# Fitting an antibody Fv to a bacterial Ig-like domain

This site on a bacterial Ig-like domain-containing protein poses a mixed chemical problem. Exposed backbone groups need hydrogen-bond partners, while hydrophobic side chains lie among lysines, threonines and acidic residues. A binder must cover the nonpolar surface without stranding polar groups away from water.

Target sequence: LDKDAHKPTVNKPGSGETNVTGKGTPGDEIIITDGKGKEIGKGTVDSEGNFDVKTDRPLEPNEVITITPQTDGKA

Starting Fv sequences: VH: EVQLVQSGAEVKKPGASVKVSCKASGYNFTDDAMHWVRQAPGQGLEWIGGIDFEINIIIYRRKFQGRVTMTADTSTSTVYMELSSLRSEDTAVYYCAREVVHGLLYWGQGTLVTVSS VL: DVQVTQSPSSLSASVGDRVTITCRSSQSLLDIDGINFLSWYLHKPGKAPQLLIYEASNRASGVPDRFSGSGSGTDFTLTISSLQPEDFATYYCMQLYYVPITFGQGTKVEIK

All structures and binding changes described here are computational predictions, not experimental observations. The prefixes H: and L: mark the binder's heavy and light chains, and target residues carry no prefix. Numbering is sequential along each chain and follows no antibody scheme.

In the starting design, H:Asn56, H:Ile58 and H:Tyr60, in and beside CDR-H2, pair their backbones with the target strand at Ile65 and Ile67. In CDR-L3, L:Val99 does likewise with Lys23 and Thr25. Each step mutates the best design so far, the current lead, and is judged against it.

## Step 1. L:Glu55Arg and L:Tyr97Ser

L:Glu55 in CDR-L2 has no lasting target contact, while L:Tyr97 in CDR-L3 rests against Lys23. Mutating them to arginine and serine is expected to leave affinity intact, and the starting design remains the lead.

The arginine finds no steady partner, and the serine only grazes Pro8, Thr9 and Lys23. A new salt bridge between H:Glu54 and Lys7 may offset the reduced packing.

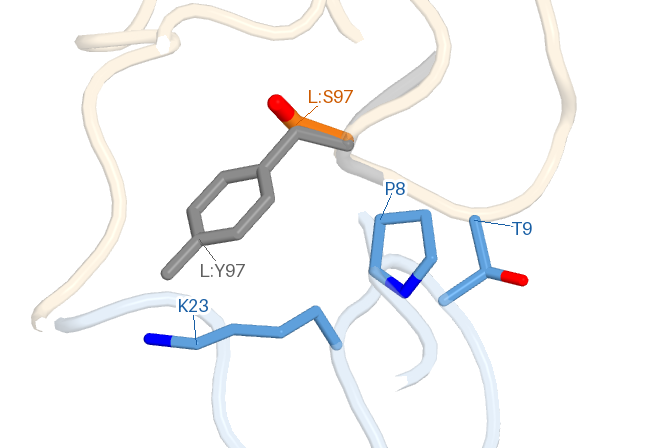
L:Tyr97Ser near Pro8, Thr9 and Lys23, with the old side chain gray, the new one orange and target residues blue. Each close-up shows one of several predicted models, with close polar atoms joined by dashes; a bond that most other predictions lack is treated as absent in the text.

## Step 2. H:Val100Trp

H:Val100 in CDR-H3 makes no persistent contact. The predicted grip of the tryptophan variant neither tightens nor loosens, so the lead stands.

The indole just brushes Lys3, probably burying too little surface to matter.

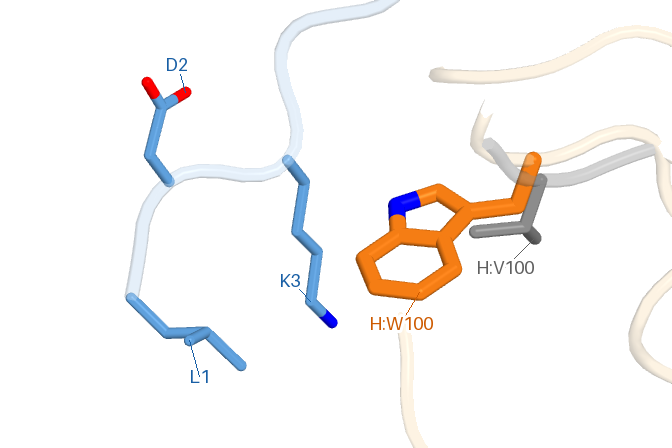
H:Val100Trp with target Leu1, Asp2 and Lys3.

## Step 3. L:Val99Ile

L:Val99 lies against Thr9 and Pro69 while its backbone bonds to Lys23 and Thr25. In silico, L:Val99Ile should raise affinity, and this variant becomes the current lead.

Isoleucine preserves those contacts and also reaches Val10 and Phe51. Its extra methylene plausibly fills hydrophobic space, while the retained beta branch suits an extended backbone. Elsewhere, H:Ile55 gains a backbone hydrogen bond to Lys12.

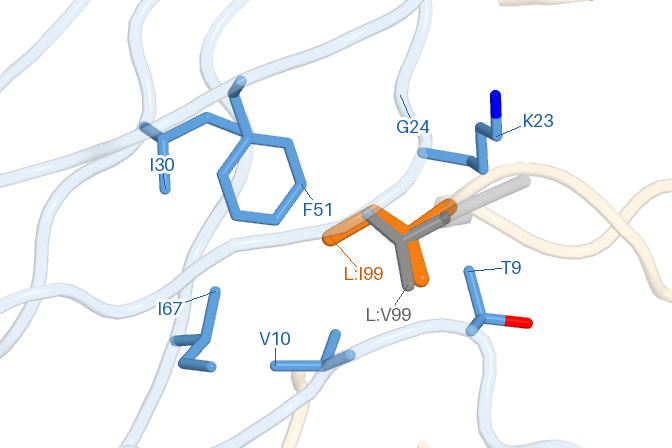
L:Val99Ile among target residues including Thr9, Val10, Lys23 and Phe51.

## Step 4. H:Ile58Tyr and L:Tyr97Val

H:Ile58 covers Val64 and Thr66, and L:Tyr97 touches Lys23. Introducing tyrosine and valine, respectively, is expected to preserve affinity. Neither is carried forward.

H:Tyr58 retains the backbone pairing and Val64 but gives up Thr66, and L:Val97 still meets Lys23. H:Asn56 gains a hydrogen bond to the Asn62 backbone as L:Leu96 loses one to Thr9, so the changes may roughly cancel.

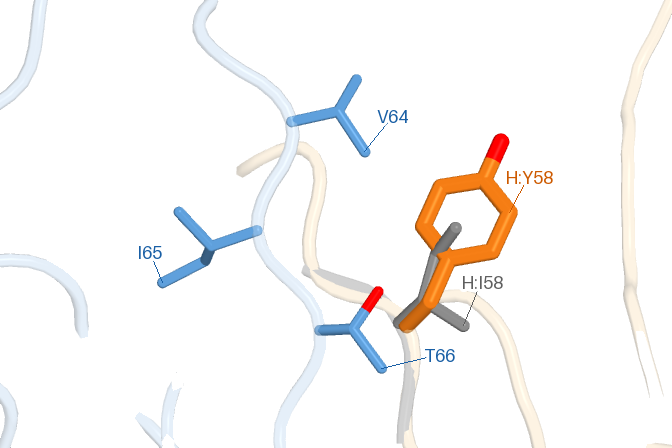
H:Ile58Tyr beside target Val64, Ile65 and Thr66.

## Step 5. L:Tyr98Trp and L:Ile99Ala

L:Tyr98 lies over Lys23 and Gly24, and L:Ile99 contacts Thr9, Val10, Phe51 and Pro69. With tryptophan and alanine in their places, the modelled grip loosens greatly, and the pair is discarded.

No reliable bound arrangement emerges, so new contacts cannot be assigned. Alanine may leave hydrophobic space empty, or tryptophan may fit poorly, but their effects cannot be separated.

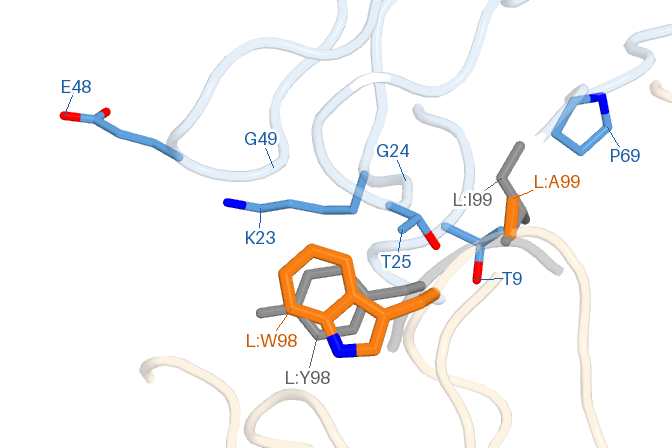
L:Tyr98Trp and L:Ile99Ala with target residues including Thr9, Lys23, Gly24 and Pro69.

## Step 6. H:Asn56Phe and H:His102Tyr

H:Asn56 touches Val64 and pairs with Ile65, while H:His102 in CDR-H3 hydrogen-bonds to the Ala5 backbone. In silico, the two mutations should not alter affinity, and the lead is unchanged.

Phenylalanine keeps the backbone pairing and adds contact with Asn62, whereas tyrosine loses the Ala5 bond and skims His6. An H:Asp52 salt bridge to Lys7 appears and the L:Leu96 bond to Thr9 disappears, suggesting another even trade.

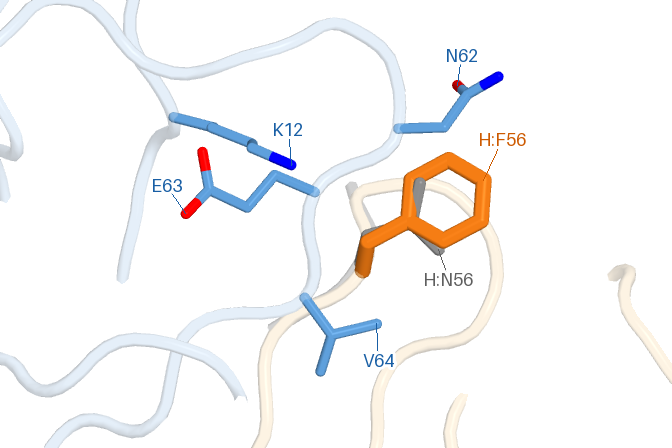
H:Asn56Phe near target Lys12, Asn62, Glu63 and Val64.

## Step 7. H:His102Val

H:His102, with its bond to Ala5, now changes alone. Valine here is expected to leave affinity intact and is not adopted.

It makes no steady contact, which suggests that the histidine's hydrogen bond is worth little. Exposed bonds often merely replace bonds to water.

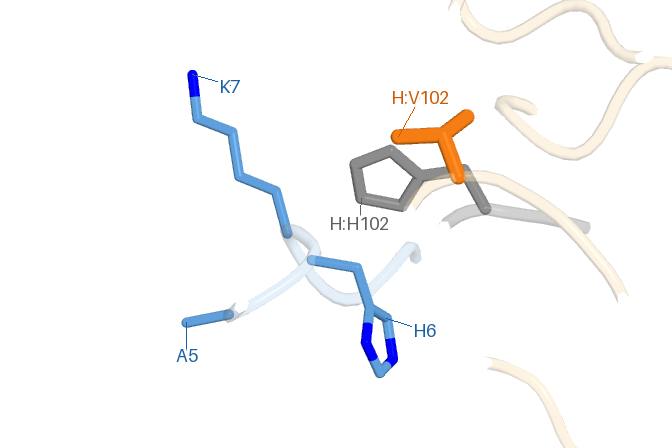
H:His102Val with target Ala5, His6 and Lys7.

## Step 8. H:Val101His

H:Val101 in CDR-H3 has no regular partner on the target. The computed grip of the histidine variant is about the same, so the lead keeps valine.

The imidazole makes only glancing contact with Asp2, apparently too little for a useful polar interaction.

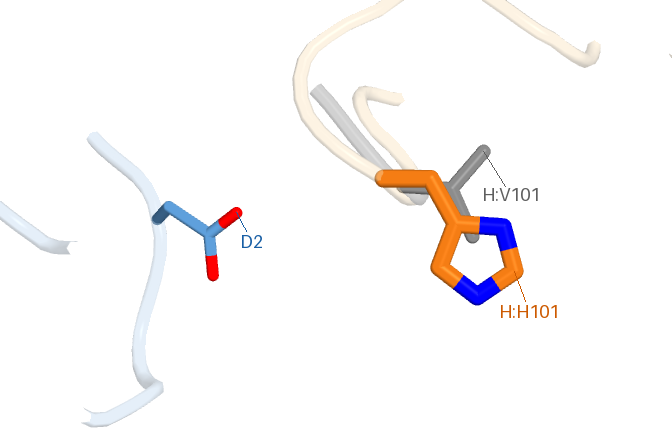
H:Val101His near target Asp2.

## Step 9. L:Tyr97His

L:Tyr97 leans on Lys23. In silico, histidine here should not alter affinity, and tyrosine stays.

The smaller ring still meets Lys23. Together with the serine and valine variants, this suggests that the current lead depends little on this particular side chain.

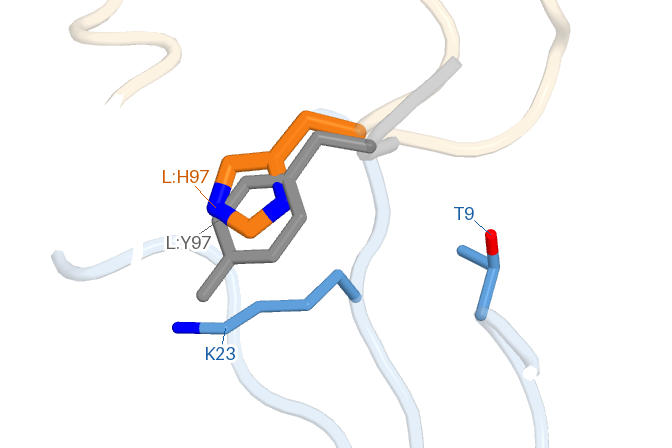
L:Tyr97His beside target Thr9 and Lys23.

## Step 10. H:Asn56Thr and L:Tyr98Asn

H:Asn56 sits against Val64 and pairs with Ile65, and L:Tyr98 covers Lys23 and Gly24. Mutation to threonine and asparagine is expected to lower affinity sharply, so the lead is retained.

The new residues hydrogen-bond to the backbones of Glu63 and Gly24, respectively, and H:Asp52 gains a salt bridge to Lys7. However, L:Asn98 no longer covers Lys23, H:Ile55 loses its bond to Lys12, and H:Ile58 and H:Ile59 part from Thr66 and Ile67. The polar gains probably cannot repay the lost packing, although either mutation could be responsible.

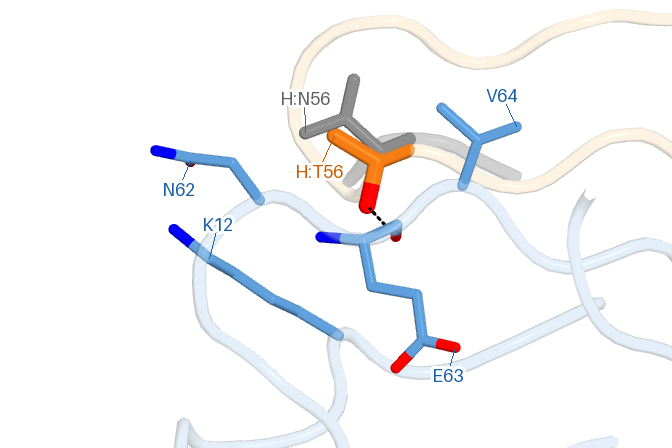
H:Asn56Thr with target Lys12, Asn62, Glu63 and Val64.

## Step 11. H:Val101His and L:Ile101Phe

Neither H:Val101 nor L:Ile101, in CDR-L3, steadily touches the target. With histidine and phenylalanine, the predicted grip tightens, and both enter the current lead.

The histidine has no stable contact, and the phenylalanine only grazes Thr9. Nearby, L:Phe37 settles against Thr9 and L:Tyr98 reaches Gly49, while L:Leu96 and L:Ile99 lose their Thr9 contacts. Because the histidine alone is neutral in step 8, phenylalanine is the likelier cause, perhaps by rearranging its neighbours.

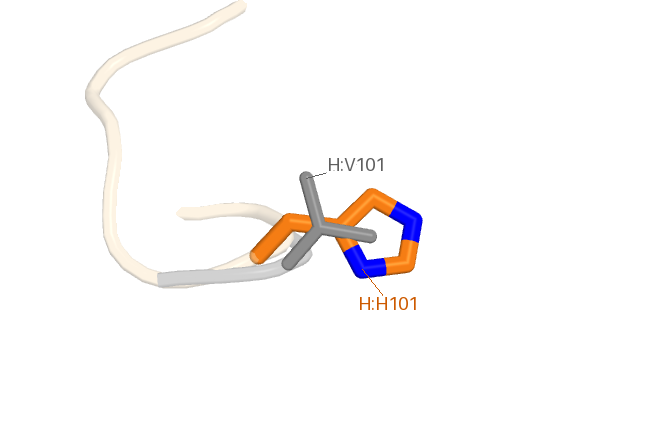
H:Val101His, with no target residue close enough to be drawn.

## Step 12. H:Ile55Thr and L:Phe101Tyr

H:Ile55 in CDR-H2 makes a backbone hydrogen bond to Lys12, and L:Phe101 just reaches Thr9. In silico, threonine and tyrosine at these positions should raise affinity. The variant becomes the current lead.

H:Thr55 keeps the Lys12 bond and meets Pro8, while L:Tyr101 hydrogen-bonds to Thr9, presumably through its added hydroxyl. H:Ile57 also gains contact with Asn11, and H:Ile59 with Val10. A closer fit along this target loop is a reasonable explanation, but neither mutation can be credited alone.

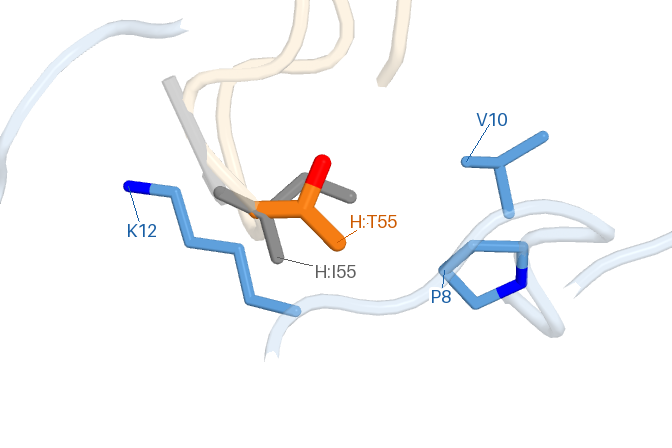
H:Ile55Thr beside target Pro8, Val10 and Lys12.

## Step 13. H:Ile59Tyr and L:Ile35Asp

H:Ile59 rests on Val10, and L:Ile35 in CDR-L1 brushes Lys7. Replacing them with tyrosine and aspartate is expected to lower affinity, so neither is kept.

Tyrosine still contacts Val10, aspartate forms a salt bridge with Lys7, and L:Gln27 bonds to the Ser47 backbone, while H:Ile57 loses Asn11. These contacts do not readily explain the decline. Crowding by the ring or the cost of desolvating the carboxylate could contribute.

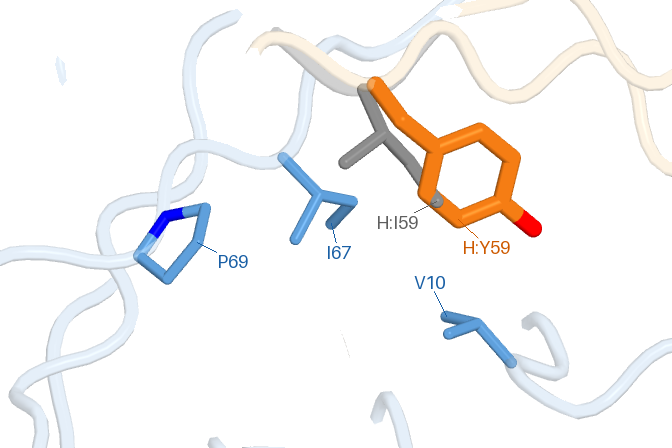
H:Ile59Tyr among target Val10, Ile67 and Pro69.

## Step 14. H:Ile59Val and H:His101Trp

In the current lead, H:Ile59 contacts Val10 and H:His101 contacts Leu1. The modelled grip of the valine and tryptophan variant neither tightens nor loosens, and the lead holds.

Valine only skims Ile67 and Pro69, and tryptophan scarcely reaches Asp2. The contacts they give up therefore seem to contribute little.

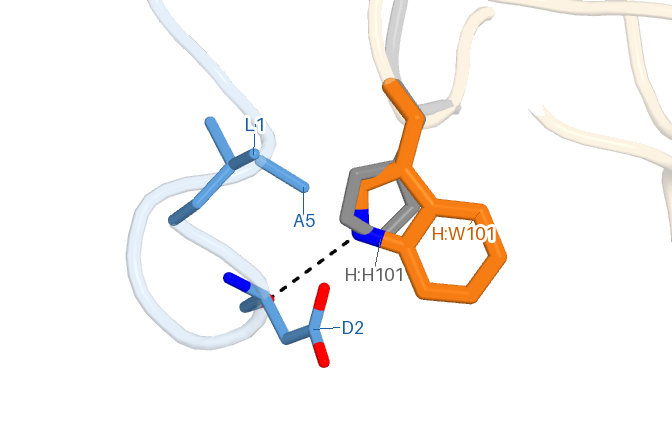
H:His101Trp near target Leu1, Asp2 and Ala5.

## Step 15. H:Glu54Asp

H:Glu54 in CDR-H2 lies against His6. In silico, shortening it to aspartate should not alter affinity, so glutamate remains.

Both the charge and the His6 contact survive, which probably explains the tolerance.

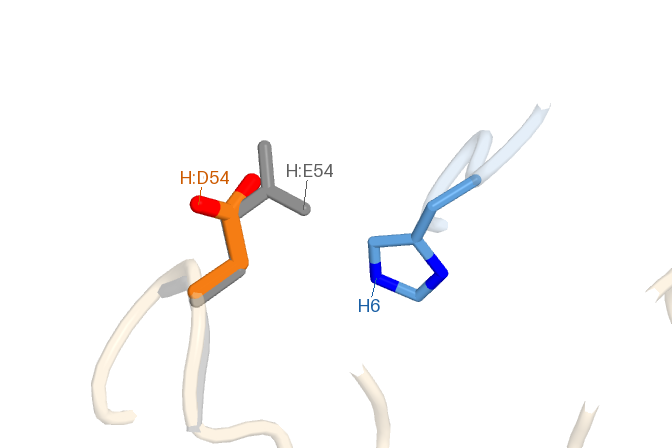
H:Glu54Asp beside target His6.

## Step 16. H:Ile59Val and L:Tyr98Thr

H:Ile59 touches Val10, while L:Tyr98 spans Lys23, Gly24 and Gly49. Valine and threonine here are expected to lower affinity, and the variant is set aside.

Valine shifts to Ile67, and threonine keeps Lys23 and Gly24 but misses Gly49. L:Tyr97 also loses its packing against Thr9, and L:Ile99 loses a backbone hydrogen bond to Thr25. Since H:Ile59Val is tolerated in step 14, albeit with another partner, removing the L:Tyr98 ring is the more probable cause.

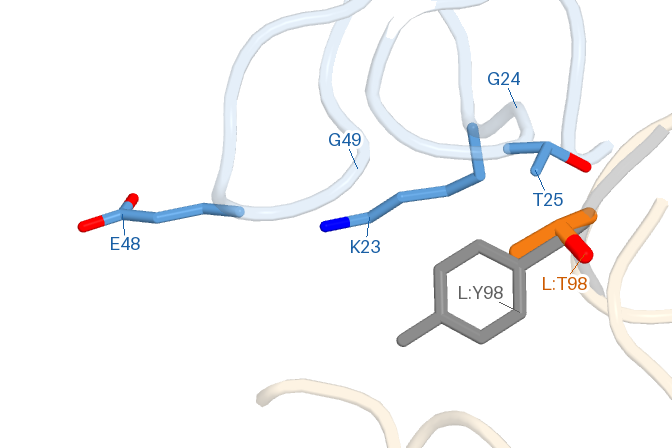
L:Tyr98Thr with target Lys23, Gly24, Thr25, Glu48 and Gly49.

## Step 17. H:Asp52Glu and H:Thr55Val

H:Asp52 hydrogen-bonds to His6, and H:Thr55 touches Pro8 and bonds to Lys12. With glutamate and valine, the computed grip is essentially unchanged, as is the lead.

Glutamate keeps the His6 bond, and both new residues contact Pro8. H:Glu54 moves from His6 to Pro8, while the Lys12 bond and the contact of H:Ile58 with Thr66 are lost. Extra packing around the proline may balance those losses.

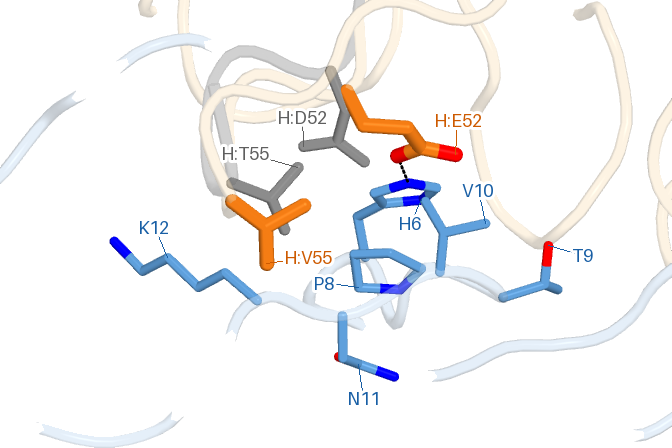
H:Asp52Glu and H:Thr55Val with target residues including His6, Pro8 and Lys12.

## Step 18. L:Tyr97Lys and L:Pro100Ile

L:Tyr97 now contacts Thr9 and Lys23 and makes a backbone hydrogen bond to Thr9. L:Pro100 rests on Pro69. In silico, lysine and isoleucine here should lower affinity, so neither is adopted.

Lysine retains only Lys23, and isoleucine still meets Pro69. In the heavy chain, H:Ile57 loses Asn11, H:Ile59 loses Val10, and H:Tyr60 loses its backbone pairing with Ile67. Repulsion between the lysines or loss of proline's rigidity might shift the whole Fv, but this step cannot distinguish them.

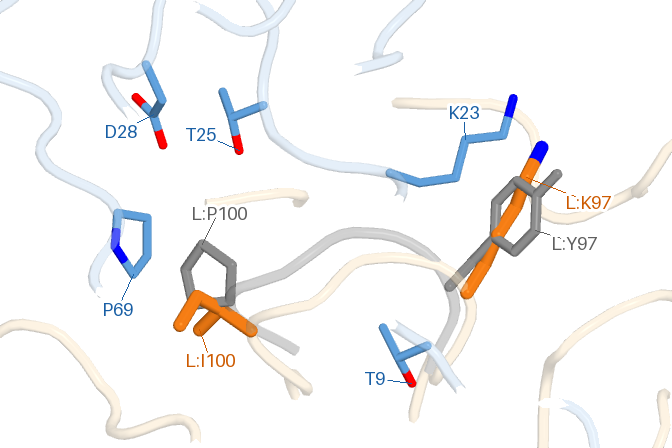
L:Tyr97Lys and L:Pro100Ile with target residues including Thr9, Lys23 and Pro69.

## The resulting design

The best design is the lead from step 12, which is predicted to bind far better than the start. It carries H:Ile55Thr, H:Val101His, L:Val99Ile and L:Ile101Tyr, the last by way of phenylalanine.

Final Fv sequences: VH: EVQLVQSGAEVKKPGASVKVSCKASGYNFTDDAMHWVRQAPGQGLEWIGGIDFETNIIIYRRKFQGRVTMTADTSTSTVYMELSSLRSEDTAVYYCAREVHHGLLYWGQGTLVTVSS VL: DVQVTQSPSSLSASVGDRVTITCRSSQSLLDIDGINFLSWYLHKPGKAPQLLIYEASNRASGVPDRFSGSGSGTDFTLTISSLQPEDFATYYCMQLYYIPYTFGQGTKVEIK

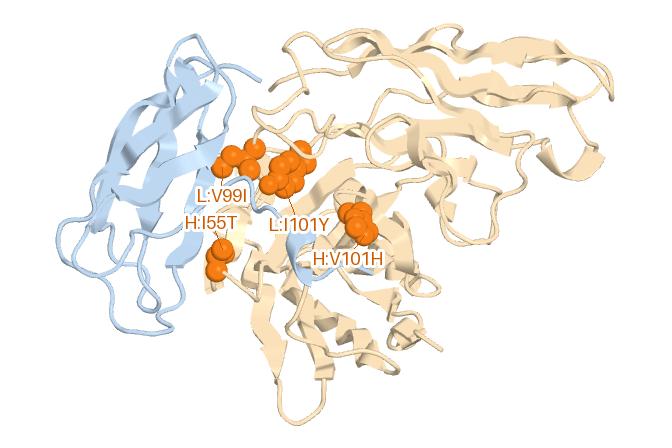
The final complex, with the target pale blue, the binder pale orange and side chains that differ from the start as orange spheres.

## What this target wants from a binder

The predictions favor backbone pairing supported by nonpolar packing. The stretch from H:Asn56 to H:Tyr60 pairs with Ile65 and Ile67, with H:Ile57 and H:Ile58 covering the adjacent surface. CDR-L3 pairs with Lys23 and Thr25, and does best with isoleucine at L:99 reaching Val10 and Phe51, and tyrosine at L:98 lying across Lys23, Gly24 and Gly49.

Along the loop from Pro8 to Lys12, the favored combination is an aromatic residue at L:101 that can hydrogen-bond to Thr9 and a small branched residue at H:55. CDR-H3 positions H:100 to H:102 tolerate varied side chains, as does L:97 among the uncharged residues tried.

The predictions argue against replacing L:Tyr98, shrinking L:Ile99, combining L:Tyr97Lys with L:Pro100Ile, or combining H:Ile59Tyr with L:Ile35Asp, although each warning rests on paired mutations. A new salt bridge or hydrogen bond does not by itself ensure higher predicted affinity, especially when existing packing or backbone pairing is lost.